# Design review: a minibinder against the cobalt transporter ApaG

The starting design was a 69-residue minibinder modelled against the cobalt transporter ApaG from Thermoprotei.

Target sequence: MRRISSLDKIYHFKTEMEINAYHYTAGPIGTRWLEALKNGELKVAKCNKCGTRFLPPKLYCPKCFSEVSELESISGEGYIDTYSVIYYNDSGERMSEPVIIALIRFEGIYGGIIHRVKTDPKKIRIGMRVKPVFRRDKKGSIDDIEYFQPIE

Starting binder sequence: QEHSFSPGSPIFKAALLIAARADEDVEFFPPGVSFSEISERLLDRVAEVFPDDPELQRAVAKLKRRLRQ

Predicted structure:
């Protein structure tokens, strides 16, 4: 066991998530998915038995439970399934710009990505088409997608 | 710079509510937190911070069940 056996500590979320990220990345498919993000590619897992395409990548298909190892590239164009606009930070202070958090889904793909969307809060709508904006300096992490933005 | 996220963060609460409405696991970012990185103890702490929010209480219960699968 790692010297930090207290994986259950509930303090600053970043510290907890760094420890718990070990549990997520223990699977080779998750590591390969993050490496694709480093190359500016958004991939999805694909089950070779039943053909289900899904996010996040997992070792087992969410529909037929066969073991999954295949990733395939997608365009990254998605749509907003649901969203929330957040105007206040943790301290209760109004932020100079609101944050939009949305579930982005992709046509024909089970699951999706919850991520920041940068657009005018007055224009955001369910079904709005969006594309990812990747960071210039990528690190092989989920942060390599900086946000999603509208497609025209 | 990573913002510290507490169980009381409005951004984290919004992400959890969105994740709970989904019928399947979803990856979420920002704030750099994926659903697969969430622990049962963190969800319990979030429920403690918002004791009078029944939608959040139901969301936490649903997400805990999903983690156990």
């Amino acid at each position: 066991m790692r010297r930090i056996s207290s994986l259950d500590k509930i303090y600053h979320f970043k510290t907890e998530m760094e420890i718990n990220a070990y549990h997520y990345t223990a699977g080779p498919i998750g590591t390969r998915w993050l490496e694709a993000l480093k190359n500016g590619e958004l991939k999805v897992a694909k089950c070779n038995k039943c053909g289900t395409r899904f996010l996040p990548p997992k070792l087992y298909c969410p529909k037929c439970f066969s073991e999954v190892s295949e990733l395939e590239s997608i365009s990254g164009e998605g749509y907003i399934d649901t969203y929330s606009v957040i105007y206040y930070n943790d301290s209760g202070e109004r932020m100079s710009e609101p944050v939009i958090i949305a579930l982005i889904r992709f046509e024909g793909i089970y699951g999706g990505i919850i991520h920041r969307v940068k657009t005018d809060p007055k224009k955001i709508r369910i079904g709005m088409r969006v594309k990812p904006v990747f960071r210039r300096d990528k690190k092989g992490s989920i942060d390599d997608i900086e946000y999603f933005q509208p497609i025209e | 710079q990573e913002h510290s996220f507490s169980p009381g963060s409005p951004i984290f609460k919004a992400a959890l509510l969105i994740a709970a409405r989904a019928d399947e696991d979803v990856e979420f970012f920002p704030p750099g937190v994926s659903f697969s990185e969430i622990s049962e103890r963190l969800l319990d702490r979030v429920a403690e911070v918002f004791p009078d929010d029944p939608e959040l209480q139901r969301a936490v219960a649903k997400l805990k069940r999903r983690l156990r699968q």

The binder's first helix lay against the target's strands, with I18 nestled among target T82, Y83, I101, L103 and I114. In the following loop, binder E27 and F29 paired their backbones with the target's G112 to I114 stretch, while E24 and D25 formed salt bridges with target R105 and K58, respectively. From the second helix, L42 reached target F13 and M17.

All structures and binding effects described here were computed, and none was measured.

## A14->M + A15->F + R21->L + R45->E

Binder A14 rested on target I86. The others made only light contact, A15 with target I101 and I114, R21 with T82, and R45 with I10. Computed binding fell sharply, and the starting design was retained. The mutant could not be placed reliably. Larger side chains may have crowded the first helix off the target, but no single replacement could be blamed.

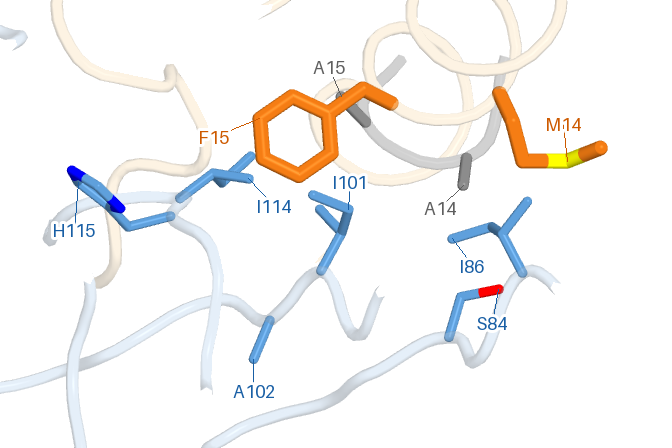
A14->M + A15->F laid onto the earlier pose, with old side chains gray, new ones orange and target residues, including I86, I101 and I114, blue. Dashes in these pictures mark polar contacts in a single prediction; only those that persist from model to model count as bonds in the text.

## V33->R

Binder V33, in the loop, leaned against target M17. Arginine was predicted to improve binding and was carried forward. It only grazed target M17, N20 and I142, while binder F29 gained contact with target I113 and binder S9 lost its hydrogen bond to target D90. The benefit may have come indirectly, through the seating of the loop.

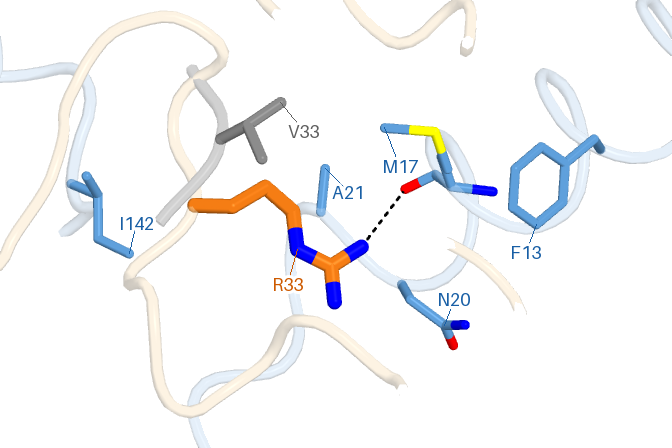
V33->R beside target M17, N20 and I142.

## E27->F + P31->G + R41->E + V49->H

In the binder's loop, E27 lay against target W33 and P56, and P31 had no lasting contact. In its second helix, R41 brushed target F13 and V49 stood clear. The mutant was a better predicted binder and became the best design so far.

In a shifted pose, F27 kept the backbone pairing and added target L55, P57 and I113, although binder F29 lost I113. G31 skimmed target D143, while E41 and H49 had no steady partners. An aromatic ring plausibly suited this nonpolar patch better than a carboxylate, but its contribution was not isolated.

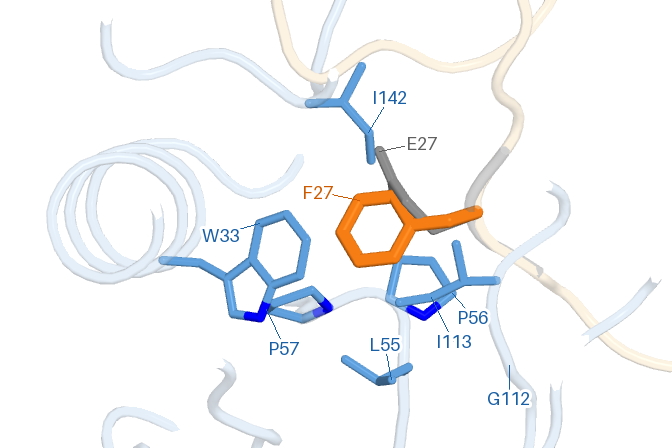
E27->F among target W33, L55, P56, P57 and I113.

## G31->P + R33->V + F35->P + H49->V

Three reversions accompanied a new loop proline. Binder G31 had lightly touched target D143, R33 target I142 and D143, and F35 target P56 and P57; H49 had no steady contact. The combination was predicted to impair binding and was dropped.

The binder moved, V33 returned to target M17, and binder F29 and L42 met target I113 and F13, respectively. Neither proline nor V49 engaged the target. These contacts did not explain the decline, though the prolines may have restricted the loop.

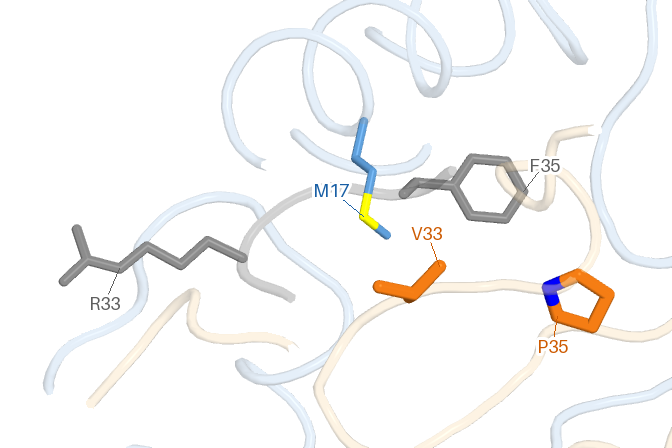
F35->P + R33->V with target M17, the old binder laid onto the new pose.

## G31->L

Binder G31 made only glancing contact with target D143. With leucine there, computed binding went up, giving a new best design so far. L31 itself just reached target K14 and I142, but the pose changed and binder F29 settled against target W33, I113 and I145. That burial probably outweighed the contacts lost by binder V26 with target G111, and by F27 with target P57 and I113.

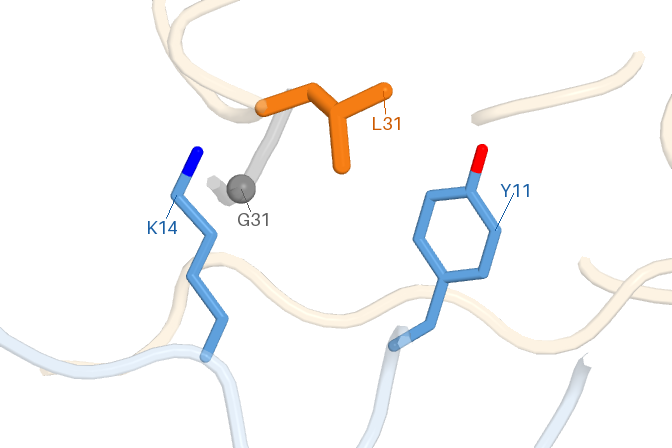
G31->L with target Y11 and K14, the old binder superimposed on the new pose.

## G32->N

The neighbouring binder glycine grazed target Y22 and I142. Asparagine was predicted to destabilize the complex and was not kept. It lay against target I142 and hydrogen-bonded to its backbone, and binder F27 regained target I113. However, the shifted pose drew binder F29 away from target W33, I113 and I145, which likely cost more than the new bond supplied.

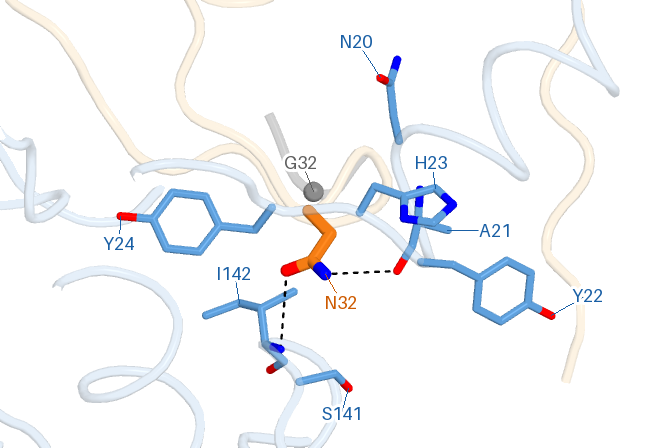
G32->N near target Y22, S141 and I142.

## F28->Q + S34->F

In the binder's loop, F28 covered target I114 and S34 brushed target P56. This mutant was a poorer predicted binder than the best design so far. After a change of pose, Q28 only skimmed target P56, G112 and I114, F34 scarcely reached target Y22, and binder F29 lost target W33 and I145. Uncovering I114 was a plausible cause, though either replacement could have contributed.

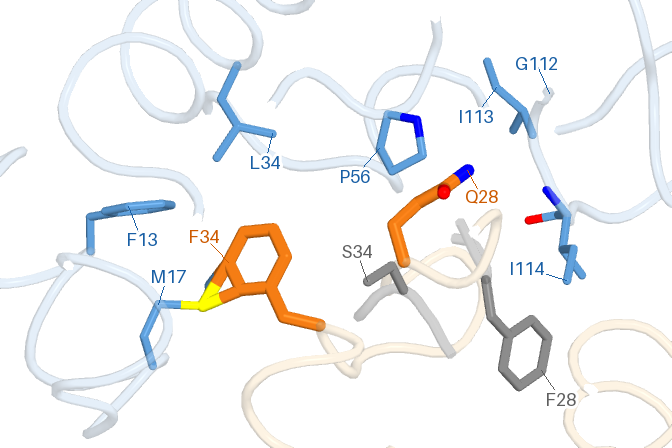
F28->Q + S34->F with target residues including P56, G112 and I114.

## F28->L

Here the binder's ring on target I114 was replaced alone. Leucine was predicted to diminish binding, so F28 stayed. L28 still contacted I114, but the binder shifted and its P30 came off target H115. Nonpolar character alone seemed insufficient, and the broad ring may have helped position the loop.

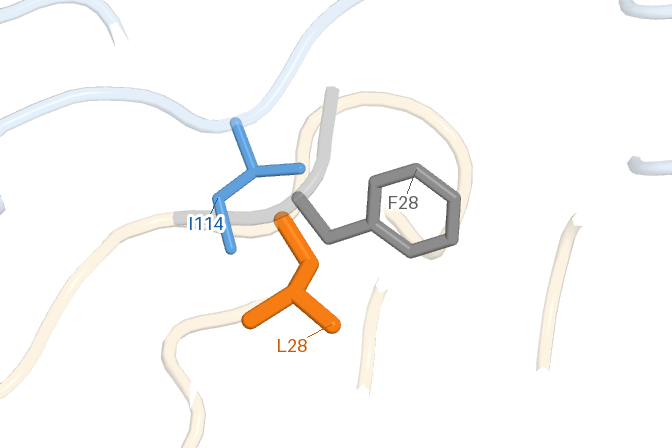
F28->L against target I114.

## H3->K + D25->I

Binder H3, near the N-terminus, lightly touched target K14, while D25 held the salt bridge to target K58. Computed binding dropped steeply, and the pair was discarded. K3 had no steady partner, and I25 merely grazed target L55, P56, K58 and G111. In the altered pose, binder F27 also lost target I142. The missing salt bridge was the likeliest cause, although D25->I was not tried alone.

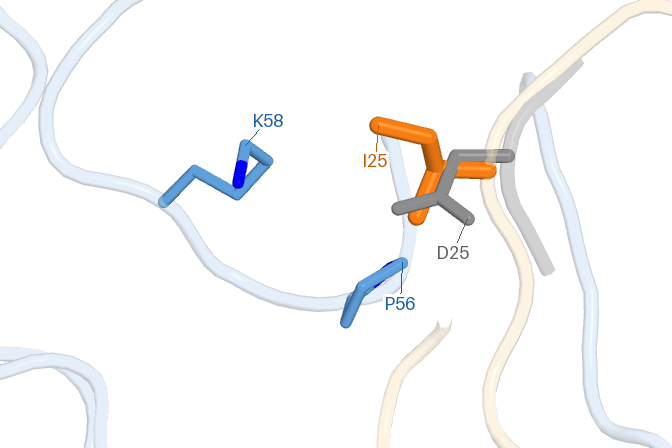
D25->I beside target P56 and K58.

## E24->N + L31->Y

Binder E24 paired its charge with target R105 and lay along Y110 and G111; binder L31 brushed target K14 and I142. Together the replacements were predicted to impair binding, and neither was kept.

N24 retained target Y110 but offered R105 only a hydrogen bond, and Y31 skimmed target I142. Binder P10 gained target I86, while F27 lost target I142. The shorter, neutral side chain at 24 probably served the arginine less well, but the tyrosine's share was unknown.

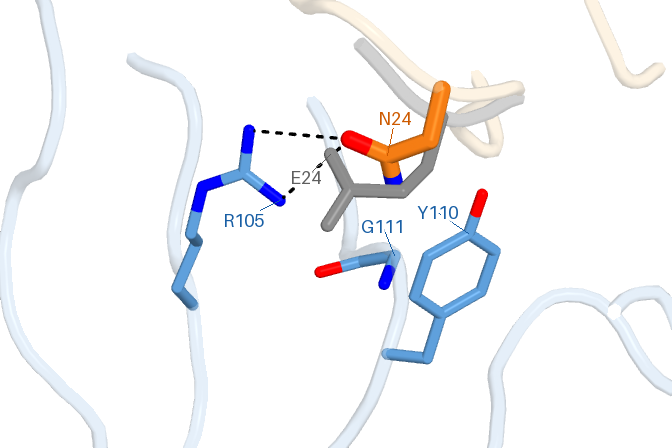
E24->N with target R105, Y110 and G111.

## S36->E

Binder S36, in the loop, hydrogen-bonded to target K58. Computed binding went down with glutamate, so serine remained. E36 lay against K58 and formed a salt bridge, and the pose moved. Since binder D25 already paired with that lysine, a second carboxylate may have added repulsion or a desolvation cost.

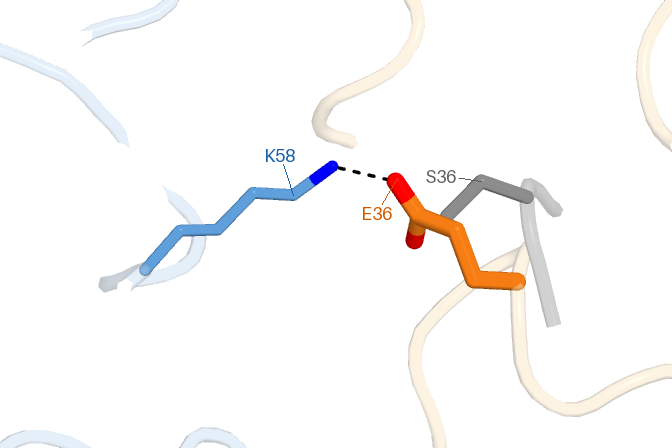
S36->E next to target K58.

## F27->V

Binder F27 sat among target Y22, W33, P56 and I142. Valine made a poorer predicted binder and was set aside. It preserved the backbone pairing and most neighbours, exchanging target Y22 for I113. As the pose shifted, binder D25 gained target P56, and F29 left target W33, I113 and I145 for R116. The large ring thus seemed to help seat the surrounding loop.

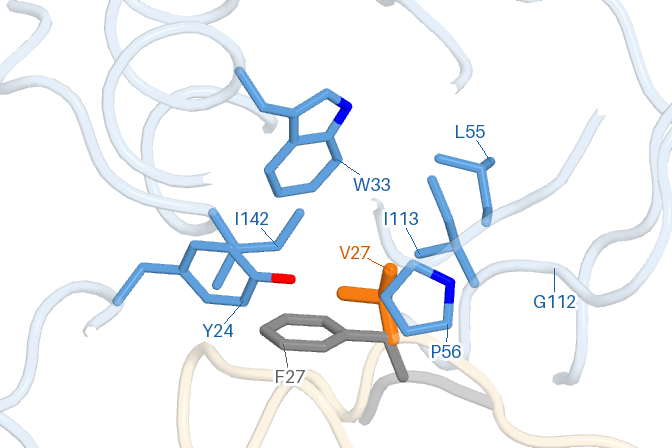
F27->V among target W33, P56, I113 and I142.

## Q1->E

The binder's first residue made faint contact with target R135 and D143. Predicted binding was essentially unchanged, and the best design so far stood. E1 had no lasting contact, consistent with a terminus that contributed little.

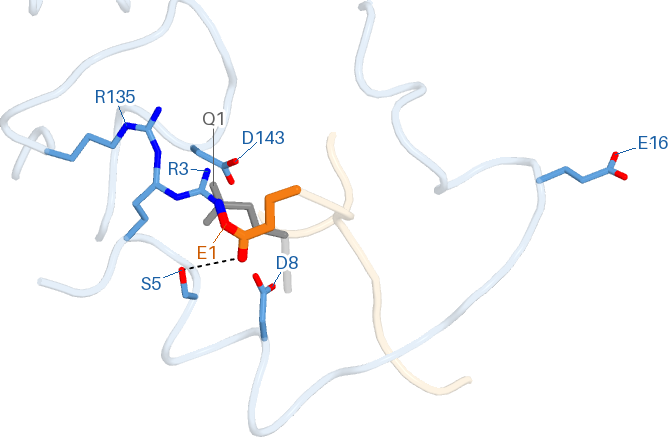
Q1->E with target residues including R135 and D143.

## F29->M + L31->F

Binder F29 occupied a pocket lined by target W33, L37, I113, H115, I142 and I145, while L31 grazed target K14 and I142. The pair was predicted to boost binding, and both were carried forward.

M29 kept the backbone bond to target I114 and all the pocket contacts except W33. F31 just reached target I19. Binder E24 gained a hydrogen bond to the backbone of target G111, and V26 lost target G112. Flexible methionine may have fitted the pocket more easily, but the two effects were not separated.

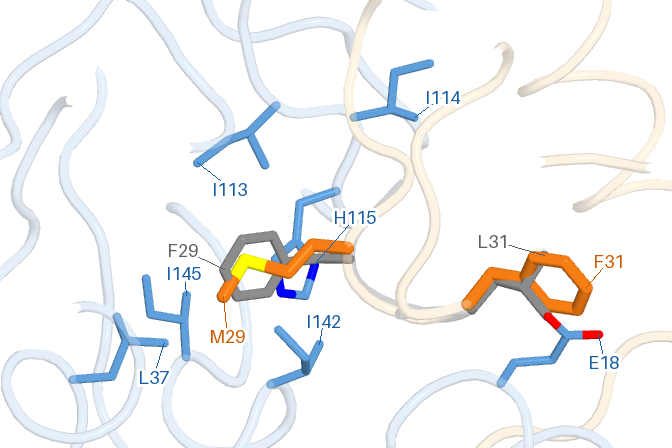
F29->M + L31->F with target L37, I113, H115, I142 and I145.

## A15->F

Binder A15, in the first helix, scarcely reached target I101 and I114. On its own, phenylalanine was predicted to destabilize the complex, so alanine stayed. F15 pressed against both isoleucines, binder A14 gained target I101, and R21 hydrogen-bonded to target T82. Binder F27 traded target I142 for I113. The added contacts did not account for the result, though the ring may have strained a close fit.

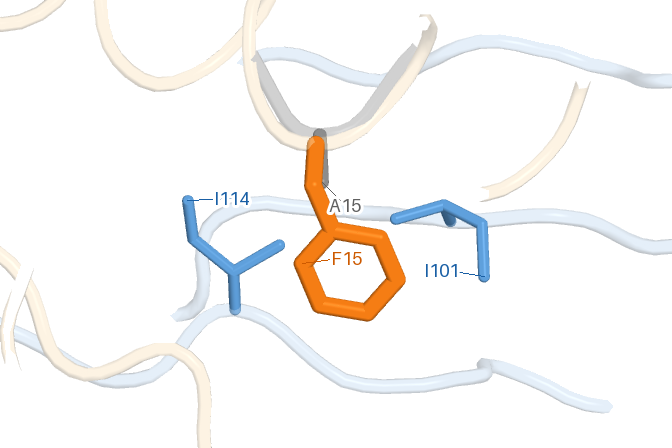
A15->F against target I101 and I114.

## M29->P

Binder M29 filled its pocket and paired its backbone with target I114. Proline was predicted to diminish binding greatly and was rejected. P29 still met target I113, H115 and I142, but lost L37, I145 and the backbone bond. In the new pose, binder P30 left target H115 and S34 hydrogen-bonded to target K58. Proline's missing amide hydrogen and short reach probably undermined both pairing and pocket filling.

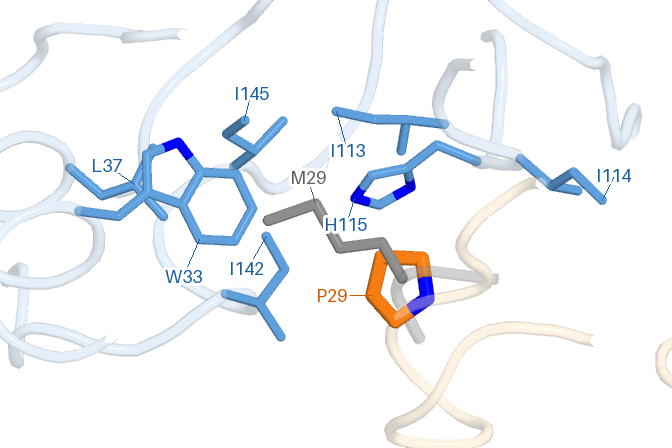
M29->P with target L37, I113, I114, H115, I142 and I145.

## I18->Y + M29->R

Binder I18 sat among target T82, Y83, I101, L103 and I114, and M29 among target L37, I113, H115, I142 and I145. The mutant was a far poorer predicted binder than the best design so far. No dependable pose emerged. Tyrosine may have been too bulky for its site, or arginine's charge too costly to bury, or both.

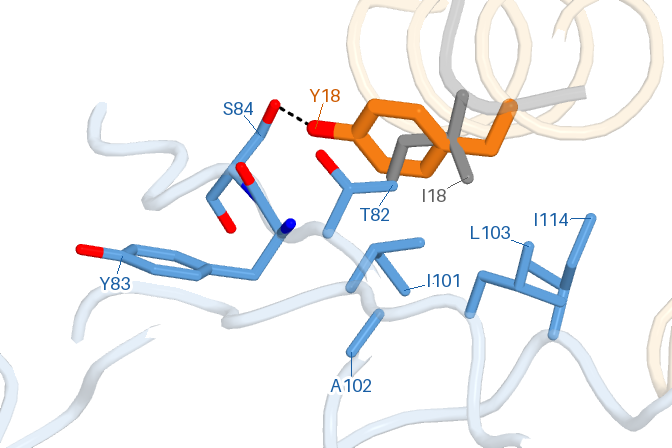
I18->Y with target T82, Y83, I101, L103 and I114.

## The final design

The best design overall was the one reached with F29->M + L31->F. Relative to the start it carried E27->F + F29->M + P31->F + V33->R + R41->E + V49->H, and it was a far better predicted binder. Its interface was modelled with confidence and included a salt bridge from binder R33 to target E18.

Final binder sequence: QEHSFSPGSPIFKAALLIAARADEDVFFMPFGRSFSEISEELLDRVAEHFPDDPELQRAVAKLKRRLRQ

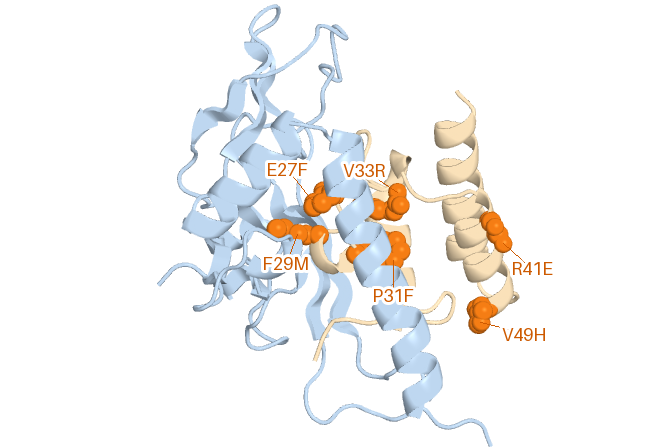
The final complex, with the target pale blue, the binder pale orange and side chains that differ from the start as orange spheres.

## What the predictions favored

The predictions favored a binder loop whose backbone at 27 and 29 paired with target G112 and I114, surrounded by nonpolar side chains. Phenylalanine was preferred to valine at binder position 27, beside target W33 and P56, and to leucine at 28, over target I114. Position 29 accommodated phenylalanine or methionine in the pocket around target L37, I113 and I145. Leucine outperformed glycine at 31 despite little direct contact, and phenylalanine served there alongside M29.

Around this core, the favored designs kept acidic E24 and D25 opposite target R105 and K58, with glycine at 32, arginine at 33 and neutral serine at 36. Their first helix presented small A14 and A15 and aliphatic I18 to the target's strands, although only position 15 was varied alone.

The predictions argued against proline at binder position 29, a bulky ring at 15 and an extra acid at 36. Less directly, the combined mutants argued against removing the salt bridges or putting charge in the pocket. New local contacts often accompanied poorer computed binding, so how the whole loop sat appeared to matter more than how much one side chain touched.